Designing a nanobody against a DUF5680 protein

The starting design is a 120-residue nanobody with no reliably predicted position on its target, a DUF5680 domain-containing protein from the Patescibacteria group. All structures and outcomes here come from comparing computer predictions, and none is measured.

Target sequence: MSINNLKETQGFFFEMMLAGYTSKEEPEKFFQFDGHKGTKRFSYQKAGGWHGIDEWEHTSGEWSKGTTLIYKDGRPVWQMDYWGYYPKECIPFLKKALAKNYRERLWLGGRGPNIFELPNESWFYSNSTFVEHDFHEFLGRDFIVDKVTRKEVGWHRYTGSSFLKT

Starting nanobody: QVQLVESGGGLVQPGGSLRLSCAASGFVFSRNVQSWVRQAPGEGFEWVSSIGLRNRTSDGDSAKGRFTTSRDDAKNTLYLQMSNLQPEDTGVYYCATIRSQENGPGYLSWGQGTQVTVSS

Computed backbone of the complex, before any changes:
Amino acid sequence: MSINNLKETQGFFFEMMLAGYTSKEEPEKFFQFDGHKGTKRFSYQKAGGWHGIDEWEHTSGEWSKGTTLIYKDGRPVWQMDYWGYYPKECIPFLKKALAKNYRERLWLGGRGPNIFELPNESWFYSNSTFVEHDFHEFLGRDFIVDKVTRKEVGWHRYTGSSFLKT
Amino acid sequence: QVQLVESGGGLVQPGGSLRLSCAASGFVFSRNVQSWVRQAPGEGFEWVSSIGLRNRTSDGDSAKGRFTTSRDDAKNTLYLQMSNLQPEDTGVYYCATIRSQENGPGYLSWGQGTQVTVSS
């Protein structure tokens, strides 16, 4: 995959994530067995051989984990794993924060804005990376802080890479 | 103890300019996100801009094209250069930082603010 394909992969990532956030269809469920409620999957494709999959599940309470995979011409080209704990009431706010960067097509060292807030919400969102990572290889943690208590109420850690040499 | 002290506010006429400063102590400035946040009278808080790793900036809608955020890591100081100020920019401007050390929980700190008033 060329350097230009990394930028195309990044554009596809933003596009697929926005499509998932606006979909009114229930996600596909799979991999059910004794006591396991199944993994949810959103699939998205675009002309030119692009296909993306976002798979997630909630584990105990409000804990969750998931994986985003992107394919070009049937070959995997990019992945991200994420996991953590976000209270259920925070999820709509989290999606608004992430969607801001997806719409603006911005990767600021990680998957979300440096800070995001709304006047009528109780929270600040922030995205923290400990090193200068880009879309090719990254490790980050986003979180939501209560404006009044000033303490963290939820978080996801995420990491991933493209499968490019450079 | 984390401290953030804003300065540089004042009264200006519409179309004018101001430079705000935020002196910070008690944490590693360059390894954290700093933001400018403002509050107009009787309104909620509005995010103005932020600066993070590699001095990457992100601007809110009200700031695009008019405000520039920068920082000086040697002086532990955050700056907001504001131009073409309008009455709707009136408010108290706060310097904020959200700290997260070694994948630990985030914590929000901000100062007491500096007043900006845009009036003819």

Residues are numbered sequentially along each chain, not by an antibody scheme, and CDR1, CDR2 and CDR3 are the nanobody's binding loops. Each design is made from and compared with the best so far, called the template.

What happens with isoleucine in place of Gly106, alanine in place of Tyr107 and phenylalanine in place of Leu108? The design ranks worse. These mutations restrict the CDR3 backbone and redistribute its bulk, but neither version docks clearly enough for contacts to explain the loss.

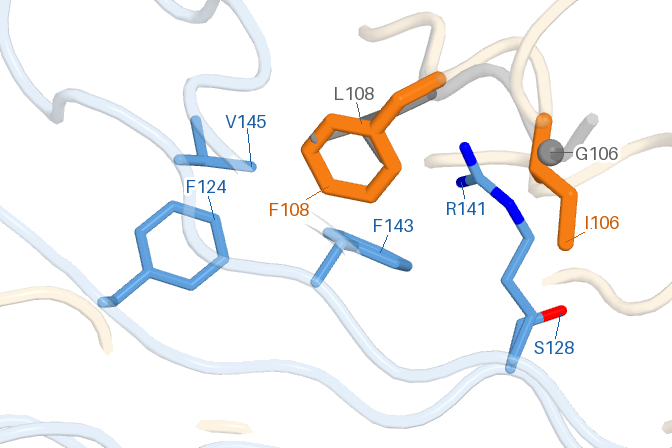
Phenylalanine in place of Leu108 and isoleucine in place of Gly106, with the old binder overlaid on the new pose, old side chains gray, new ones orange and target residues including Phe124, Phe143 and Val145 blue. Dashes in these pictures mark polar contacts in a single prediction; the text goes by what most predictions agree on, which may be fewer bonds.

How about glutamate in place of Gly52 and lysine in place of Arg54 in CDR2, with arginine in place of Gly104 in CDR3? The ranking hardly moves. Two glycines gain charged side chains, and the nanobody's placement stays uncertain.

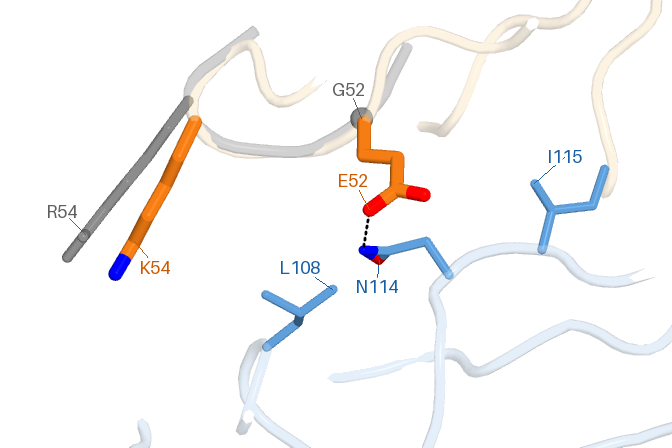
Lysine in place of Arg54 and glutamate in place of Gly52 with target Leu108, Asn114 and Ile115, the old binder overlaid on the new pose.

What does arginine in place of Pro105 do in CDR3? It ranks about the same. Trading a rigid ring for a flexible, positive side chain brings no definite pose.

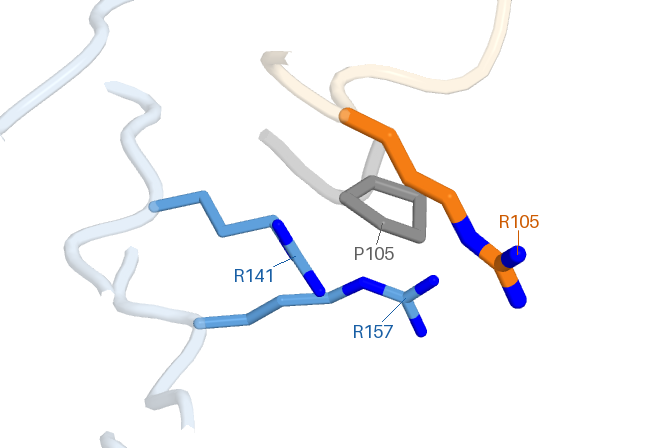
Arginine in place of Pro105 with target Arg141 and Arg157, the old binder overlaid on the new pose.

How does alanine in place of Ser58 fare? This design is roughly level with the template. CDR2 loses a hydroxyl group, and its contacts remain unresolved.

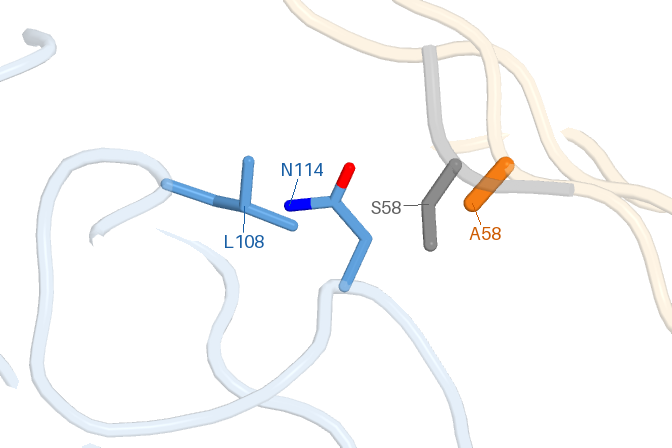
Alanine in place of Ser58, with target Leu108 and Asn114.

What comes of phenylalanine in place of Tyr107? The rank is essentially unchanged. This CDR3 residue keeps its aromatic ring and sheds its hydroxyl, with no dependable interface in either case.

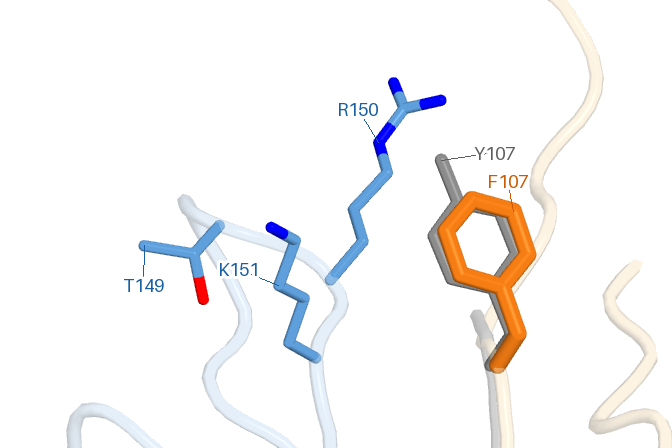
Phenylalanine in place of Tyr107, with target Thr149, Arg150 and Lys151.

And leucine in place of Ile98, near the start of CDR3? It ranks much like the template. The hydrophobic side chain keeps its size and only branches differently, and the docking is still unsettled.

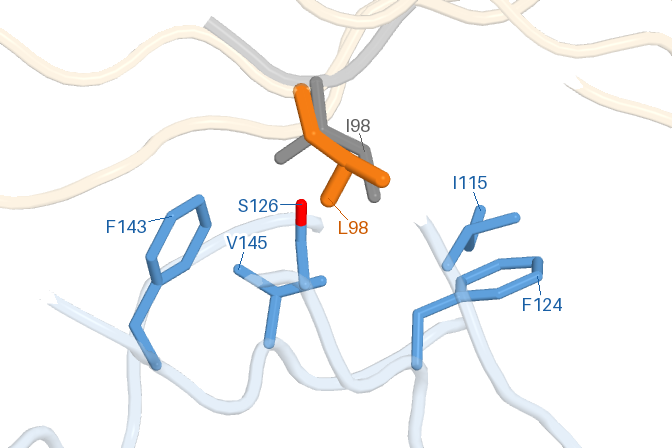
Leucine in place of Ile98, with target Ile115, Phe124 and Phe143.

What is the effect of glycine in place of Arg54? The design ranks about the same. Removing the whole side chain suggests that this CDR2 arginine adds little while the nanobody lacks a clear pose.

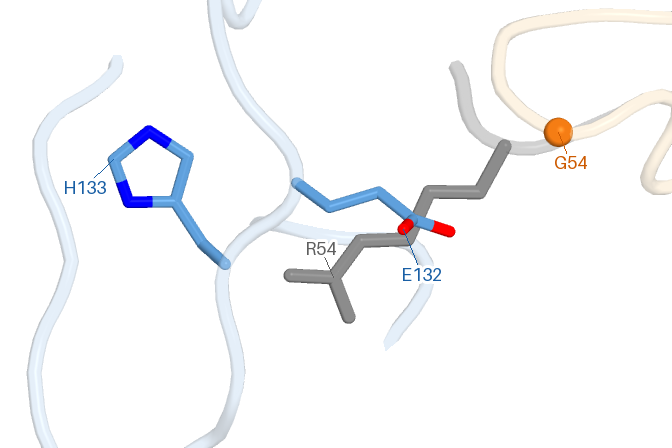
Glycine in place of Arg54, with target Glu132 and His133.

What follows from histidine in place of Arg54, aspartate in place of Leu108 and glutamine in place of Ser109? Together they rank worse. Putting a charge where CDR3 had a hydrophobic leucine may be costly, but that mutation is not isolated and there are no trustworthy contacts to consult.

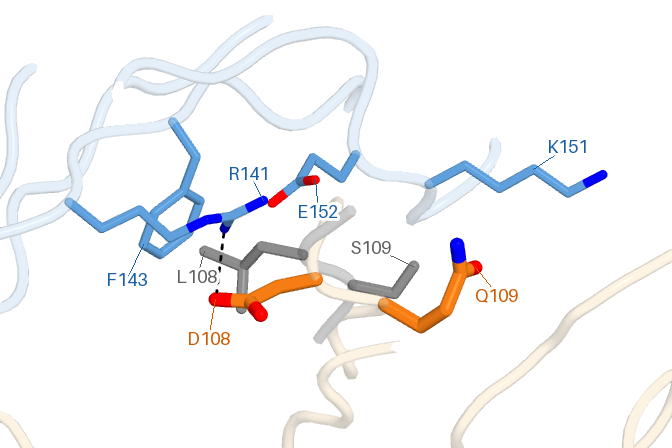
Aspartate in place of Leu108 and glutamine in place of Ser109 with target Arg141, Phe143, Lys151 and Glu152, the old binder overlaid on the new pose.

Where does a design land with leucine in place of Ser50 in CDR2, plus asparagine in place of Pro105 and arginine in place of Leu108 in CDR3? It ranks worse, again without a reliable pose. All three designs that replace binder Leu108 lose ground, which hints that leucine suits this position, although each carries other mutations.

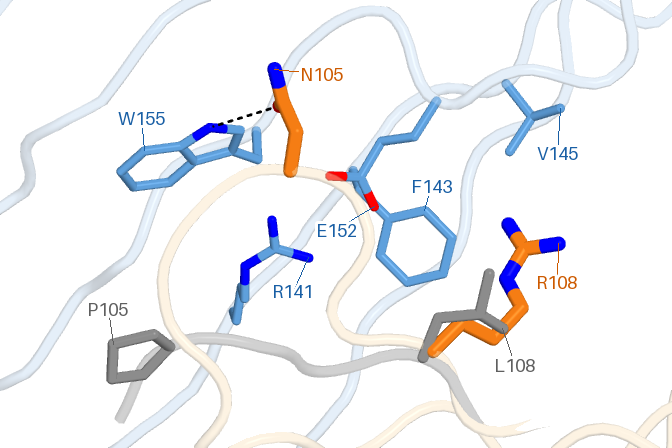
Arginine in place of Leu108 and asparagine in place of Pro105 with target Phe143, Val145 and Glu152, the old binder overlaid on the new pose.

What about lysine in place of Arg54 on its own? There is no real change in rank. CDR2 keeps its positive charge, the placement remains doubtful, and the starting design is still the template.

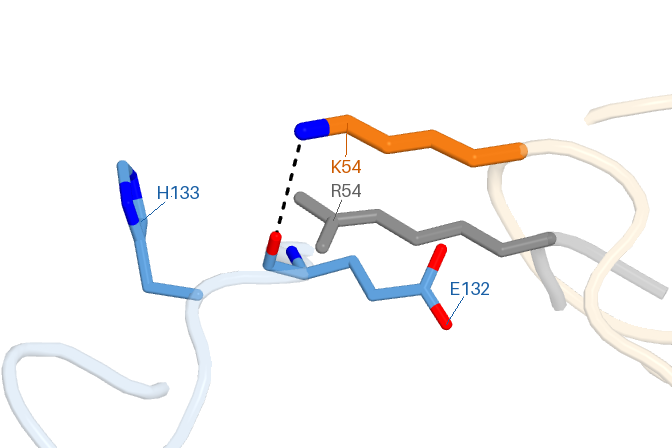
Lysine in place of Arg54, with target Glu132 and His133.

How does aspartate in place of Ser58 compare? It ranks better and becomes the template. The nanobody now has a pose clear enough to read, in which its Asp58 only grazes target Asn114. Since alanine here makes no difference, the gain probably comes from adding the carboxylate and not from losing the hydroxyl. So faint a contact does not explain how it helps.

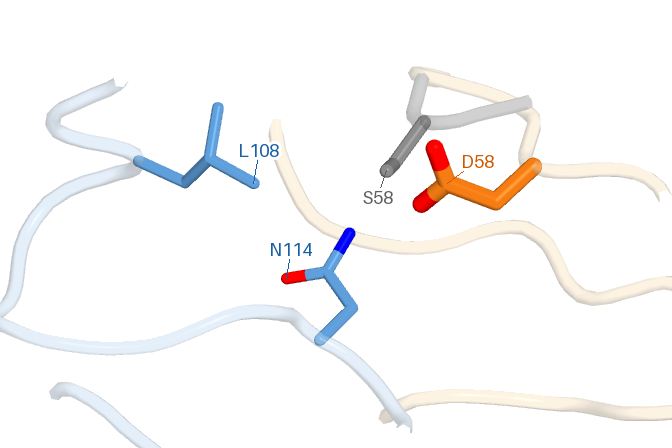
Aspartate in place of Ser58, with target Leu108 and Asn114.

What happens with tyrosine in place of Arg31, asparagine in place of Arg54 and aspartate in place of Gly106? The design ranks far worse. In the template, Arg31 of CDR1 has no lasting target contact, Arg54 of CDR2 lies against target Glu132 in a salt bridge, and Gly106 of CDR3 makes a backbone hydrogen bond with target Glu152. After the mutations, the pose becomes uncertain again. Asparagine cannot keep the salt bridge, and aspartate might repel Glu152 or strain the loop, but the blame cannot be assigned to one mutation.

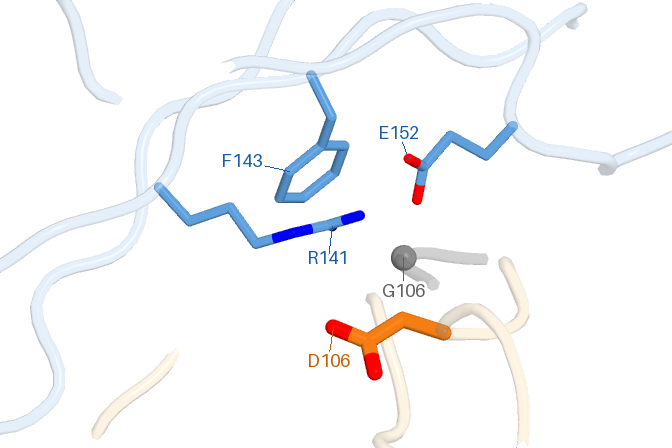
Aspartate in place of Gly106 with target Arg141, Phe143 and Glu152, the variant overlaid on the template's pose.

What does leucine in place of Glu102 do in CDR3? This design ranks far better and takes over as the template. The glutamate offers only a backbone hydrogen bond with target Arg157. Leucine keeps that bond and also nestles against target Phe130, Leu139 and Arg157. An aromatic ring, a leucine and the hydrocarbon stem of an arginine form a largely nonpolar patch, which likely suits leucine better than a carboxylate that prefers water. Elsewhere, binder Asn103 gains a hydrogen bond to Arg157, while binder Leu108 loses a bond between its backbone and that of target Arg150.

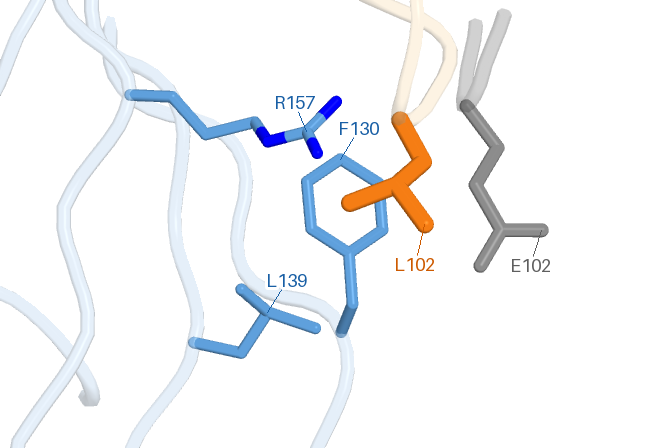
Leucine in place of Glu102, with target Phe130, Leu139 and Arg157.

How does proline in place of Gly52 fare in CDR2? It ranks far worse. Both residues merely brush target Asn114, and the losses appear in CDR3. Binder Ser100 gives up its backbone hydrogen bond with target Ser128 and its hydrogen bond to target Arg141, and binder Leu102 no longer rests against target Arg157. Proline's constrained backbone may reshape CDR2 enough to shift how the neighbouring loop sits.

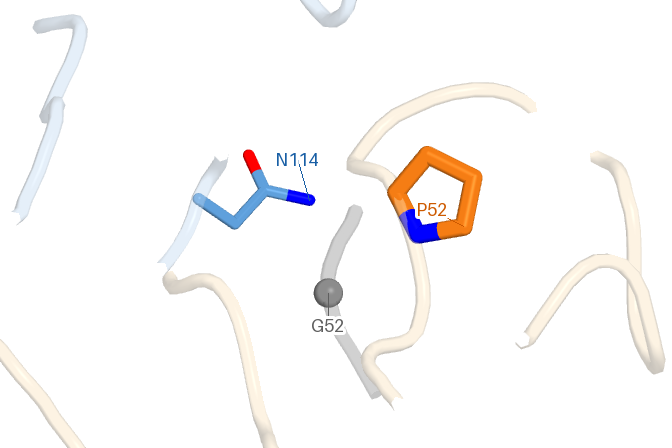
Proline in place of Gly52, with target Asn114.

What comes of alanine in place of Gly52, isoleucine in place of Leu53 and arginine in place of Gly104? The combination ranks worse. In CDR2, position 52 still skims target Asn114, while isoleucine loses the leucine's faint contact with target Thr129. In CDR3, position 104 goes from a light touch on target Arg141 to a backbone hydrogen bond, but Asn103 loses its bond to target Arg157. Taken with the proline result, this may mean that the pose prefers glycine at 52, though alanine is not tested alone.

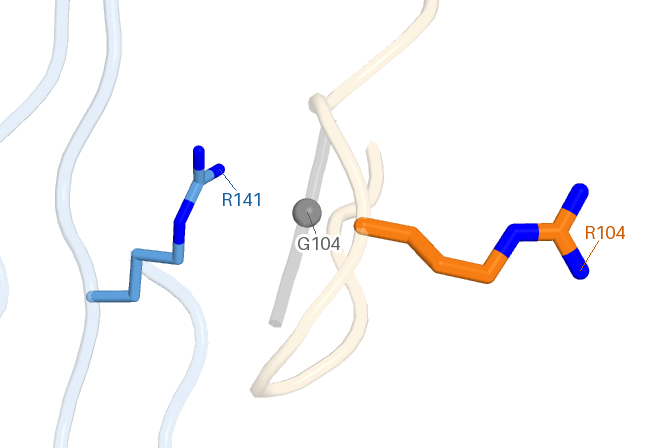
Arginine in place of Gly104, with target Arg141.

What about leucine in place of Val33, arginine in place of Leu53 and asparagine in place of Arg54? The design ranks better, and all three mutations are kept. Leu33 in CDR1 sits against target Asn114, as valine does. In CDR2, Arg53 turns a marginal contact with target Thr129 into a hydrogen bond, and position 54 trades what is by now a slight contact with target Glu132 for one with His133. Arginine's long reach and hydrogen bond donors plausibly help, but the credit belongs to the set. The gain comes even though binder Asn103 loses its bond to target Arg157 and binder Trp110 loses its packing against target Phe124.

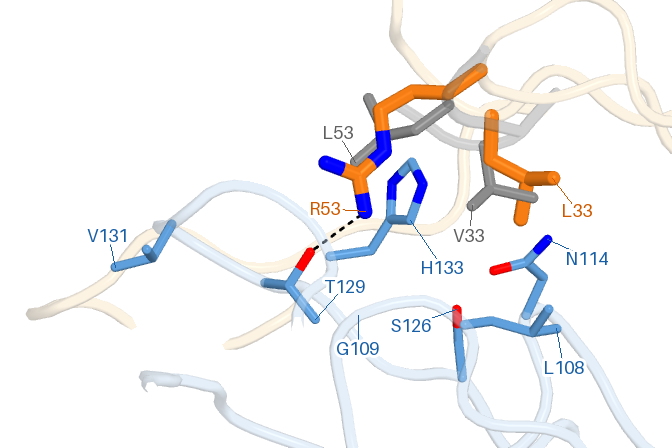
Arginine in place of Leu53 and leucine in place of Val33, with target residues including Asn114, Thr129 and His133.

That design is the best overall, carrying Leu33, Arg53, Asn54, Asp58 and Leu102. It ranks far better than the start, and its interface is predicted with moderate confidence.

Final nanobody: QVQLVESGGGLVQPGGSLRLSCAASGFVFSRNLQSWVRQAPGEGFEWVSSIGRNNRTDDGDSAKGRFTTSRDDAKNTLYLQMSNLQPEDTGVYYCATIRSQLNGPGYLSWGQGTQVTVSS

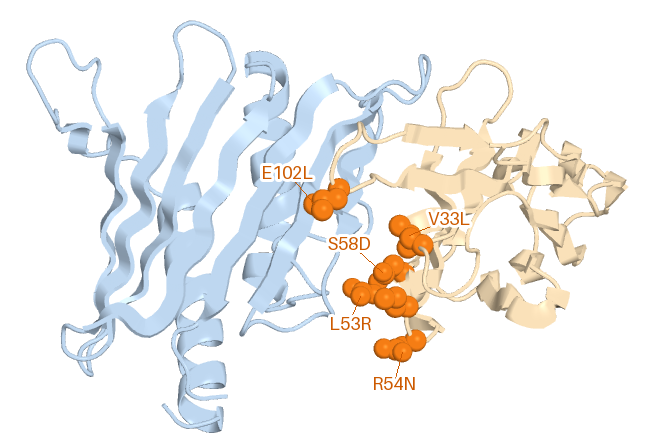
The whole final complex, with the target pale blue, the binder pale orange and side chains that differ from the start as orange spheres.

The predictions favor a binder that covers the target's strands with hydrophobic CDR3 side chains. The clearest case is leucine at 102, against target Phe130, Leu139 and Arg157. Binder Ile98 meets target Ile115, Phe124 and Phe143, while binder Leu108 meets target Phe124, Val145, Lys147 and Arg150. Nonpolar framework residues, untested by mutation, extend this surface: Val37 lies on target Phe124, Trp47 on target Ile115, Glu117 and Phe124, Phe45 on target Lys147 and Val148, and Trp110 on target Arg150.

Around that core, the favored design makes polar contacts. Its Ser100 hydrogen bonds with target Ser128 and Arg141, its Gly104 and Gly106 make backbone bonds with target Arg141 and Glu152 respectively, and its Arg53 reaches target Thr129. Binder Leu33 and Arg56 rest on target Asn114 and Leu108 respectively, and aspartate is favored at 58 for reasons the contacts leave open. The predictions argue against proline at 52 and a return to glutamate at 102. More tentatively, since those mutations come only in groups, they also argue against replacing the binder's Gly106 or Leu108.